# Changing a nanobody against a DNA-binding helix-turn-helix protein

The target is a DNA-binding helix-turn-helix protein: MPKMTLRALRTNYNLSAKEVADKLNIHQQTLLKYEHDSSKIPMDLLDKLARLYNVEKDFIFLGKKYELNHNLGEV

The starting binder is a nanobody, numbered sequentially along its chain: QVQLQESGGGLVQAGGSLRLSCAASGGISRLKTMAWFRQAPGKAREFAAGILVGFGSTDYEDSVKGRFTISRDNAKNTMYLQMNSLKPEDTAVYYCAAGNLITASRKELIGKMDYWGKGTQVTVSS

The two are predicted to dock like this:
């Protein structure tokens, strides 16, 4: 299946950034930072998000938002 | 548990079309991925097309891209495979599959599917 960004996963589940951050006991700004650029996301946080969204980590796009848009343009 | 029932298989001449259906019933609320796999005579079962239940995005094996279209009717809990421009190499048993997990890997998807239909035969004559 084509990969999705962390933000796309959250918004498709109709979850706010506050709701996800509260469930993971992190600051909302930390979540939003890694939604914008997931290239250096801590593995522990990635594991927690993958479990929360019920997806394998290989489904999550890791990188900057503009990199995904560039790759999707090649379809 | 989840039960999957395929229908719509049959015999068709090359260049023809078929539409497969897969009706899902039982405890379907946790399904995340549905897919069609196919097994040609003497070959391994392989991914043909997949769809994400919640997200609706689709994926296709390269040899069927542009000819096959996967879709899902959420109200009927039924997945479809529209197969156009059929070729003799499309001859196979087609299996409906469903799972509770989403992965990007087509290769690993077969091992991650929790539920399988019995299959429906598609035969494309030259």
């Amino acid at each position: 299946m084509p990969k999705m960004t962390l933000r796309a996963l959250r918004t498709n589940y109709n979850l706010s950034a506050k709701e996800v951050a509260d469930k993971l006991n992190i600051h909302q700004q930390t979540l939003l930072k890694y939604e914008h650029d997931s290239s250096k996301i801590p593995m522990d946080l990635l594991d927690k998000l993958a479990r929360l969204y019920n997806v394998e980590k290989d489904f999550i796009f890791l990188g900057k938002k503009y990199e995904l848009n560039h790759n999707l343009g090649e379809v | 548990q989840v039960q999957l029932q395929e229908s719509g298989g049959g015999l068709v001449q090359a260049g023809g079309s078929l539409r497969l259906s897969c009706a899902a019933s039982g405890g379907i609320s946790r399904l995340k991925t549905m897919a069609w796999f196919r097994q040609a005579p003497g070959k391994a079962r392989e991914f043909a097309a997949g769809i994400l239940v919640g997200f609706g995005s689709t994926d296709y094996e390269d040899s069927v891209k542009g000819r096959f279209t996967i879709s899902r009717d959420n109200a009927k809990n039924t997945m479809y495979l529209q197969m156009n421009s059929l070729k003799p190499e499309d001859t196979a048993v087609y299996y409906c599959a469903a799972g509770n997990l989403i992965t990007a890997s087509r290769k690993e998807l077969i091992g991650k599917m929790d539920y399988w239909g019995k299959g429906t035969q598609v035969t494309v004559s030259s």

All structures and binding effects described here come from computation, not from measurement.

## 1. N100A

The N100A form of the binder is predicted to grip the target less tightly. In the starting design, N100 of CDR3 hydrogen-bonds through its backbone to target N54. Alanine could make the same bond, yet the variant has no reliable docked position, so that contact does not explain the decline. The starting design remains the parent.

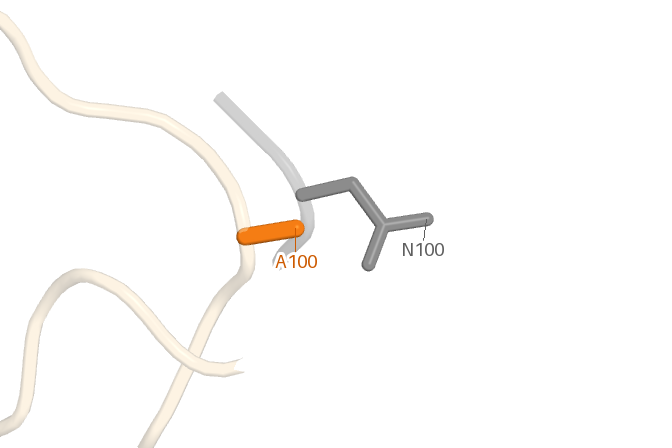
N100A, with the old side chain gray and the new one orange; target residues are blue in close-ups, but none is near enough to draw here. Only one of the repeated predictions is pictured each time, with dashes for its possible hydrogen bonds; some don't hold up in repeat predictions, and the text doesn't count them.

## 2. S57Y, N100A and A104W

Introduce S57Y, N100A and A104W, and what you get is a predicted improvement in binding. In CDR2, S57 only grazes target M1, whereas the larger Y57 rests against target P2. A100 keeps the backbone bond to target N54. In CDR3, W104 lies against target M1, P2 and F59, without the backbone bonds that alanine made to M1 and D58.

The binder also shifts on the target. Its K32 gains a hydrogen bond to target N12 and contact with Y13, its L52 moves from target M1 and F59 to M4, and its F55 leaves target Y13. No single change can take the credit, and all three pass into the new parent.

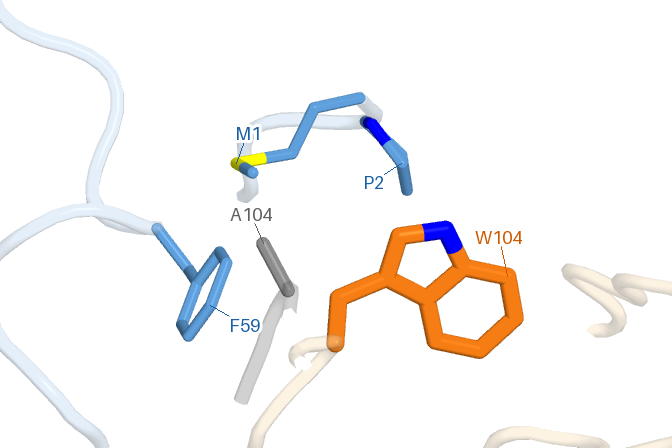
A104W beside target M1, P2 and F59, with the old binder laid onto the new pose.

## 3. W104A

Incorporating W104A is expected to boost affinity greatly. The restored alanine gives up tryptophan's contact with target M1 but still touches P2 and F59. A methyl group seems to be enough here, and the bulky indole may crowd the interface. The previous gain therefore probably came despite the tryptophan. This variant becomes the parent, retaining Y57 and A100.

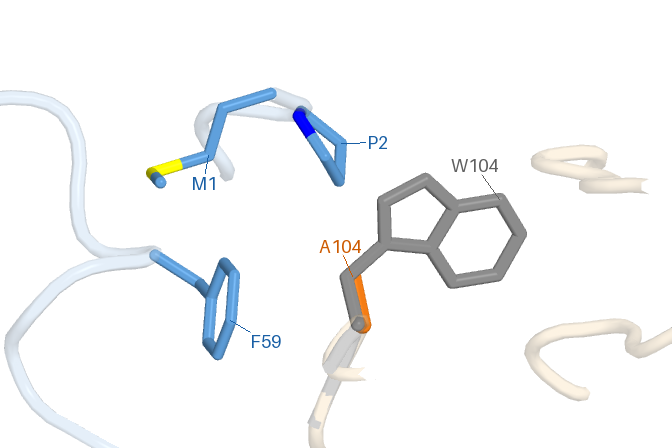
W104A beside target M1, P2 and F59.

## 4. L101V

The L101V form is predicted to grip the target far less tightly. The parent's L101, in CDR3, lies along the target loop formed by N54, V55 and E56, while the variant cannot be placed with confidence. Valine is also hydrophobic, but it is shorter and branches nearer the backbone, so leucine's reach and shape probably matter. The parent keeps L101.

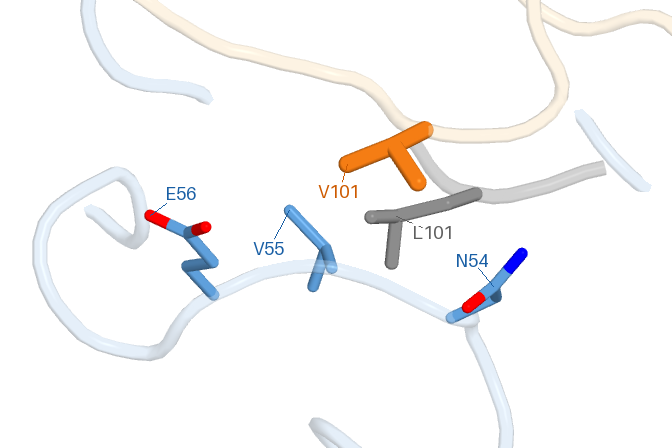
L101V beside target N54, V55 and E56.

## 5. F55V

Introduce F55V, and the predicted result is a steep decline in binding. The binder's F55, in CDR2, sets its ring against target M4 and the helix residues A8, L9 and N12. With valine, no dependable complex emerges. A small aliphatic side chain likely cannot cover this largely nonpolar patch as a broad ring does. F55 stays.

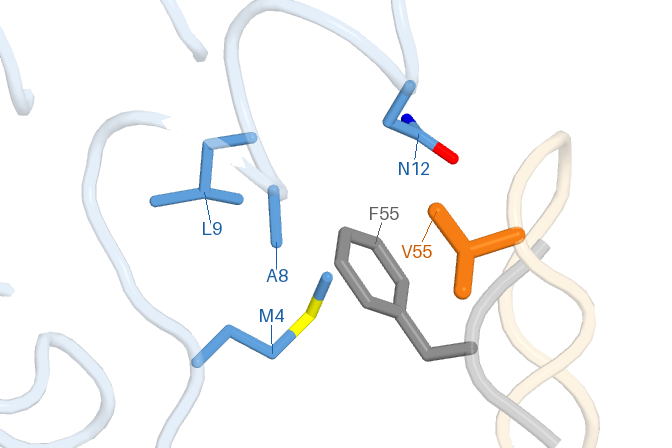
F55V beside target M4, A8, L9 and N12.

## 6. V53L, F55L and I102F

Incorporating V53L, F55L and I102F is expected to reduce affinity sharply, and it leaves the binding arrangement uncertain. In the parent, CDR2's V53 makes a backbone hydrogen bond to target N12, and F55 covers the neighboring patch. CDR3's I102 nestles against target M4, Y13 and V55 and pairs its backbone with those of N54 and E56.

All three replacements are hydrophobic, which suggests that shape matters as well as greasiness, though the blame cannot be assigned to any one. The parent is unchanged.

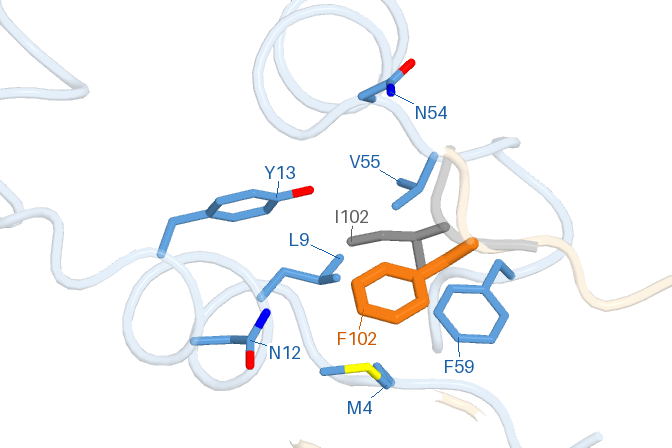
I102F among target M4, L9, N12, Y13, N54, V55 and F59.

## 7. I102A

The I102A form is modelled as gripping the target much less tightly, with no trustworthy pose. Alanine can still offer backbone hydrogen bonds to target N54 and E56, but it lacks most of the side chain that meets M4, Y13 and V55. Isoleucine probably fills this nonpolar space and, in doing so, holds the backbone in position for pairing. I102 is retained.

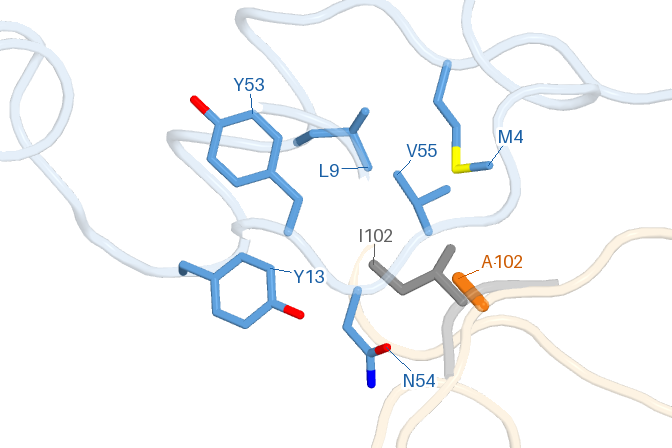
I102A laid onto the parent's pose, near target M4, L9, Y13, Y53, N54 and V55.

## 8. I102D, S105N and K112R

Introduce I102D, S105N and K112R, all in CDR3, and what you get is a large predicted decline in binding. In the parent, S105 only brushes target E56 and F59, while K112 forms a salt bridge with E56. The variant finds no convincing placement.

Arginine preserves the positive charge and asparagine stays polar, but aspartate brings a negative charge to isoleucine's hydrophobic surroundings. That makes I102D the likeliest cause, although it is not tested alone. None of the changes is kept.

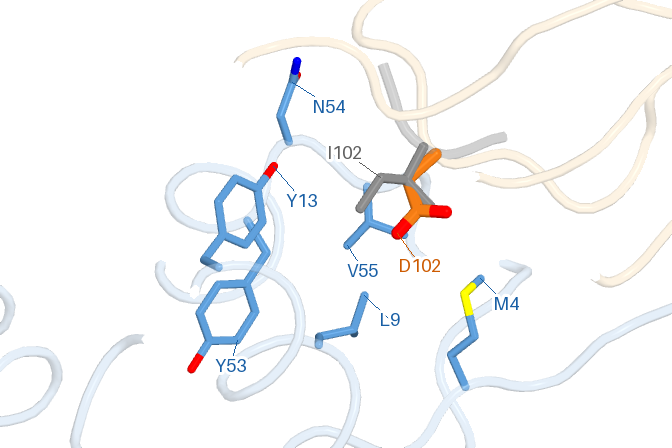
I102D laid onto the parent's pose, near target M4, L9, Y13, Y53, N54 and V55.

## 9. Y57S, A100N and G111S

Incorporating Y57S, A100N and G111S is predicted to reduce affinity severely. Two of these restore starting residues, removing the ring that meets target P2 and replacing the alanine whose backbone bonds to target N54. G111, in CDR3, has no stable contact with the target, though replacing a glycine can restrict a loop's shape. The modelled complex is too uncertain to show new contacts, and the three effects cannot be separated. The parent stands.

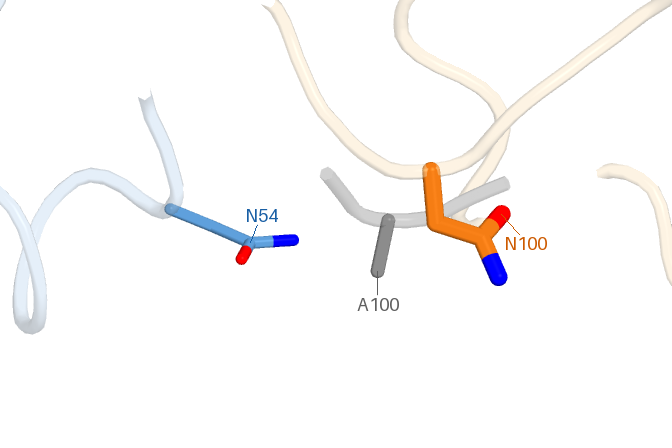
A100N beside target N54.

## 10. G50L

The G50L form is predicted to grip the target more tightly. Neither glycine nor leucine at this CDR2 position makes lasting contact with the target, and elsewhere the binder's I102 loses its contact with target Y13. The contacts thus do not explain the gain. Leucine might fill space within the nanobody and steady the binding loops, but that is conjecture. L50 is carried into the new parent.

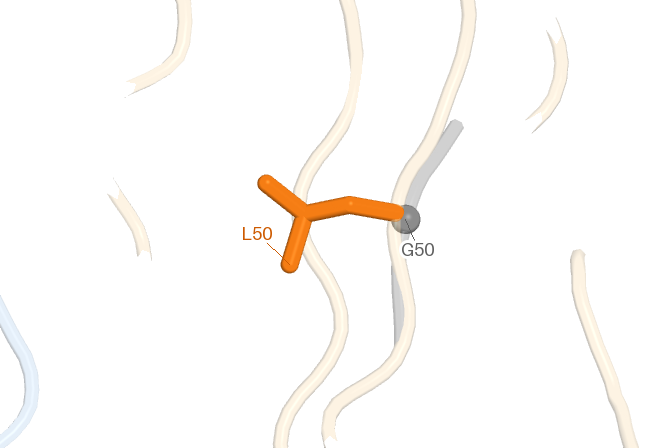
G50L, with no target residue near enough to be drawn.

## 11. K112H

Introduce K112H, and the computed result is a decline in binding. The binder's K112 forms a salt bridge with target E56, which histidine hardly reaches. Being shorter and mostly uncharged at neutral pH, histidine is probably a poor partner for that carboxylate. A new contact between binder F55 and target V75 does not make up the difference, and the parent keeps its lysine.

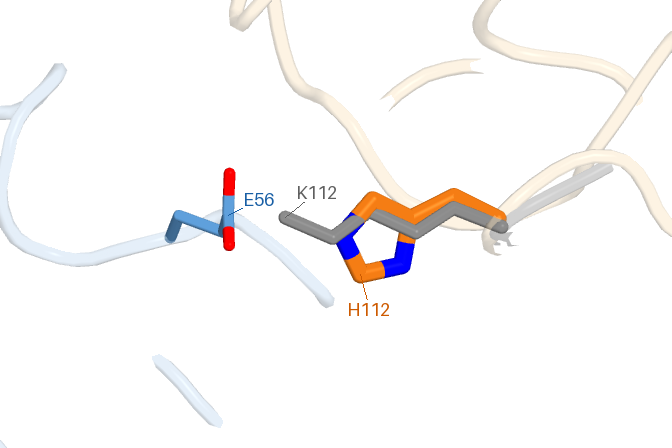
K112H beside target E56.

## 12. K32L, L52Q and Y57A

Incorporating K32L, L52Q and Y57A is expected to reduce affinity heavily, and no credible docking results. In the parent, CDR1's K32 hydrogen-bonds to target N12 and leans on Y13, L52 meets target M4, and Y57 lies against target P2 and V75.

Leucine has no side-chain hydrogen-bond donor, glutamine puts a polar amide beside methionine, and alanine removes the ring. Any of these could contribute, and all three are discarded.

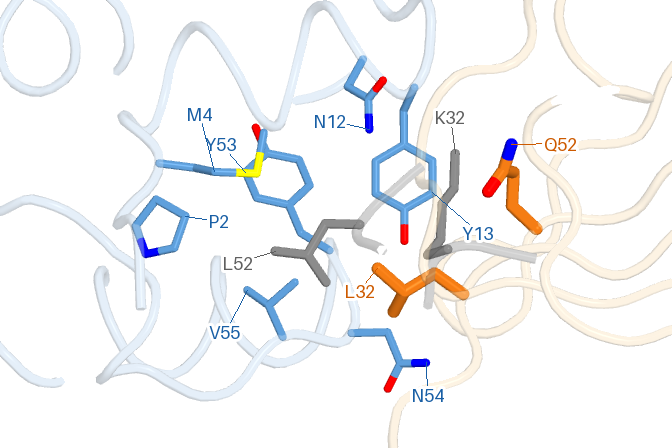
K32L and L52Q near target P2, M4, N12, Y13, Y53, N54 and V55.

## 13. Y57T

The Y57T form is predicted to grip the target far less tightly. The binder's tyrosine touches both P2 and V75, near opposite ends of the target chain. Threonine keeps the contact with P2 but loses V75. Both side chains carry a hydroxyl, so the advantage likely lies in tyrosine's reach and flat surface, which suits a proline neighbor. Y57 remains in the parent.

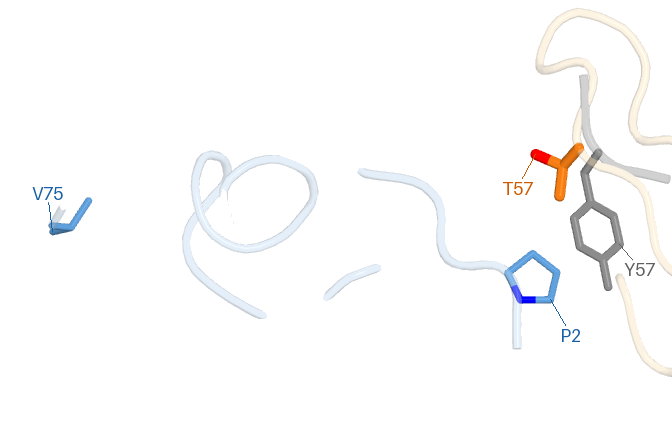
Y57T beside target P2 and V75.

## 14. F55V, Y57N and L101R

Introduce F55V, Y57N and L101R, and what you get is a major predicted decline in binding, with the pose unresolved. CDR2 loses both the ring against target M4, A8, L9 and N12 and the ring against target P2 and V75. CDR3 gains a charge where leucine lay along target N54, V55 and E56. F55V was very damaging alone in the earlier prediction, so this result says little about the other two changes. The parent is retained.

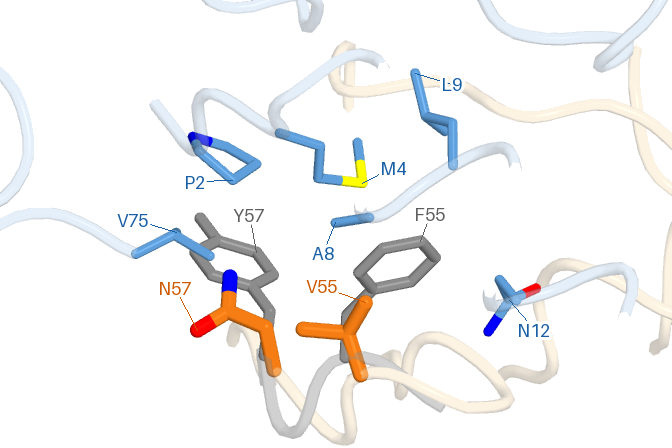
F55V and Y57N laid onto the parent's pose, near target P2, M4, A8, L9, N12 and V75.

## 15. Y57R

Incorporating Y57R is predicted to reduce affinity by a wide margin. Arginine contacts target M4 instead of P2 and V75, and nearby contacts rearrange. Binder L52 and I102 both leave target M4 for F59, while binder A104 trades target P2 for M1.

Arginine has the length that threonine lacks, so reach alone seems insufficient. An uncharged aromatic ring appears to suit this spot better than either, and Y57 stays.

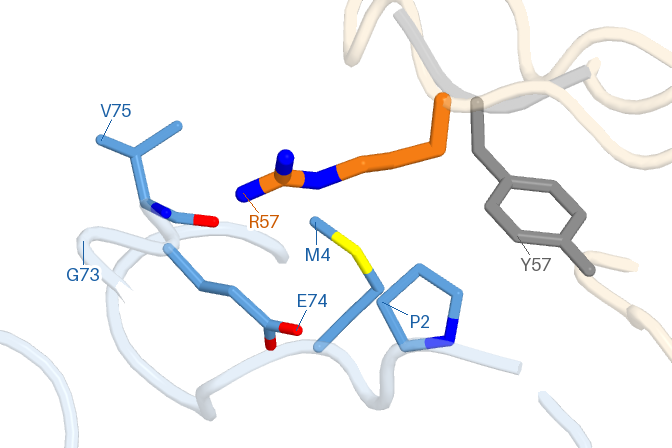
Y57R near target P2, M4, G73, E74 and V75.

## 16. L52R

The L52R form is expected to grip the target much less tightly. The parent's L52 makes a hydrophobic contact with target M4, a residue that binder F55 and I102 also touch. With arginine, the binder has no well-defined position on the target. A long, charged side chain is probably hard to accommodate in this nonpolar cluster. L52 is kept.

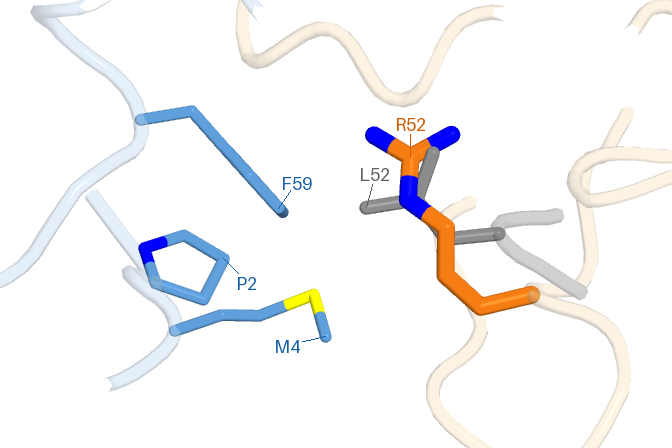
L52R near target P2, M4 and F59.

## 17. L52I, Y57S and L101R

Introduce L52I, Y57S and L101R, and the prediction is a large decline in binding, with no reliable structure for the complex. Isoleucine alters the branching of the side chain beside target M4, and serine removes the ring against target P2 and V75. Arginine might seem a match for target E56, but it replaces a leucine that also touches N54 and V55. Losing Y57 could be enough by itself, so the other changes cannot be judged individually. The parent is unchanged.

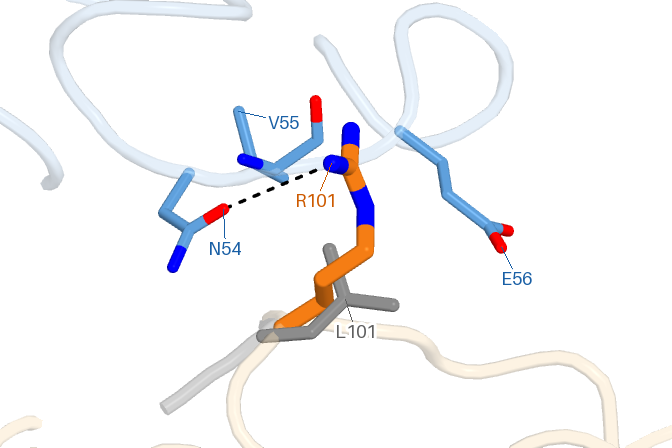
L101R beside target N54, V55 and E56.

## The best design and what the target wants

The best design is variant 10, which differs from the start by G50L, S57Y and N100A: QVQLQESGGGLVQAGGSLRLSCAASGGISRLKTMAWFRQAPGKAREFAALILVGFGYTDYEDSVKGRFTISRDNAKNTMYLQMNSLKPEDTAVYYCAAGALITASRKELIGKMDYWGKGTQVTVSS

It is predicted to bind far better than the starting nanobody, with a confidently modelled interface.

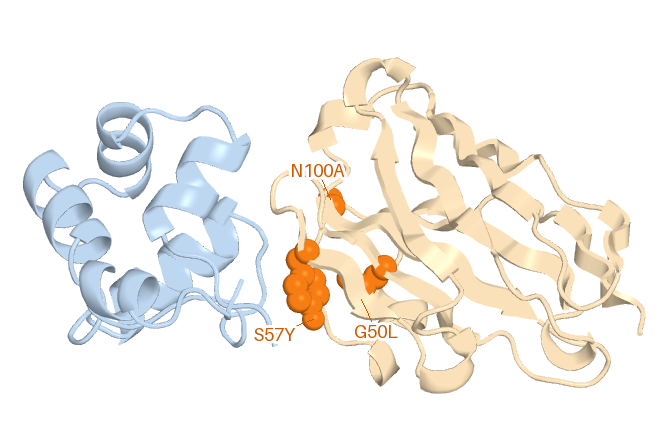
The whole final complex, with the target pale blue, the binder pale orange and the side chains that differ from the start as orange spheres.

The predictions favor a close-fitting hydrophobic cluster around target M4. In CDR2, that means leucine at 52, phenylalanine at 55 to cover the target helix at A8, L9 and N12, and tyrosine at 57 to meet target P2 and V75. In CDR3, they favor leucine at 101 and isoleucine at 102 along the target's N54 to E56 loop, with a small alanine at 104 against target P2 and F59. Leucine at 50 appears to help indirectly, while alanine at 100 is supported only in combination with other changes.

Polar contacts surround this cluster. The binder's backbone bonds to target N54 and E56, binder K32 and the backbone of V53 bond to target N12, and binder T103 and S105 bond to target E56. The predictions also favor lysine at 112 for its salt bridge to that glutamate. They argue against shrinking binder residues 55, 57, 101 or 102, placing arginine at 52 or 57, crowding 104 with tryptophan, or giving up the charge pair at 112.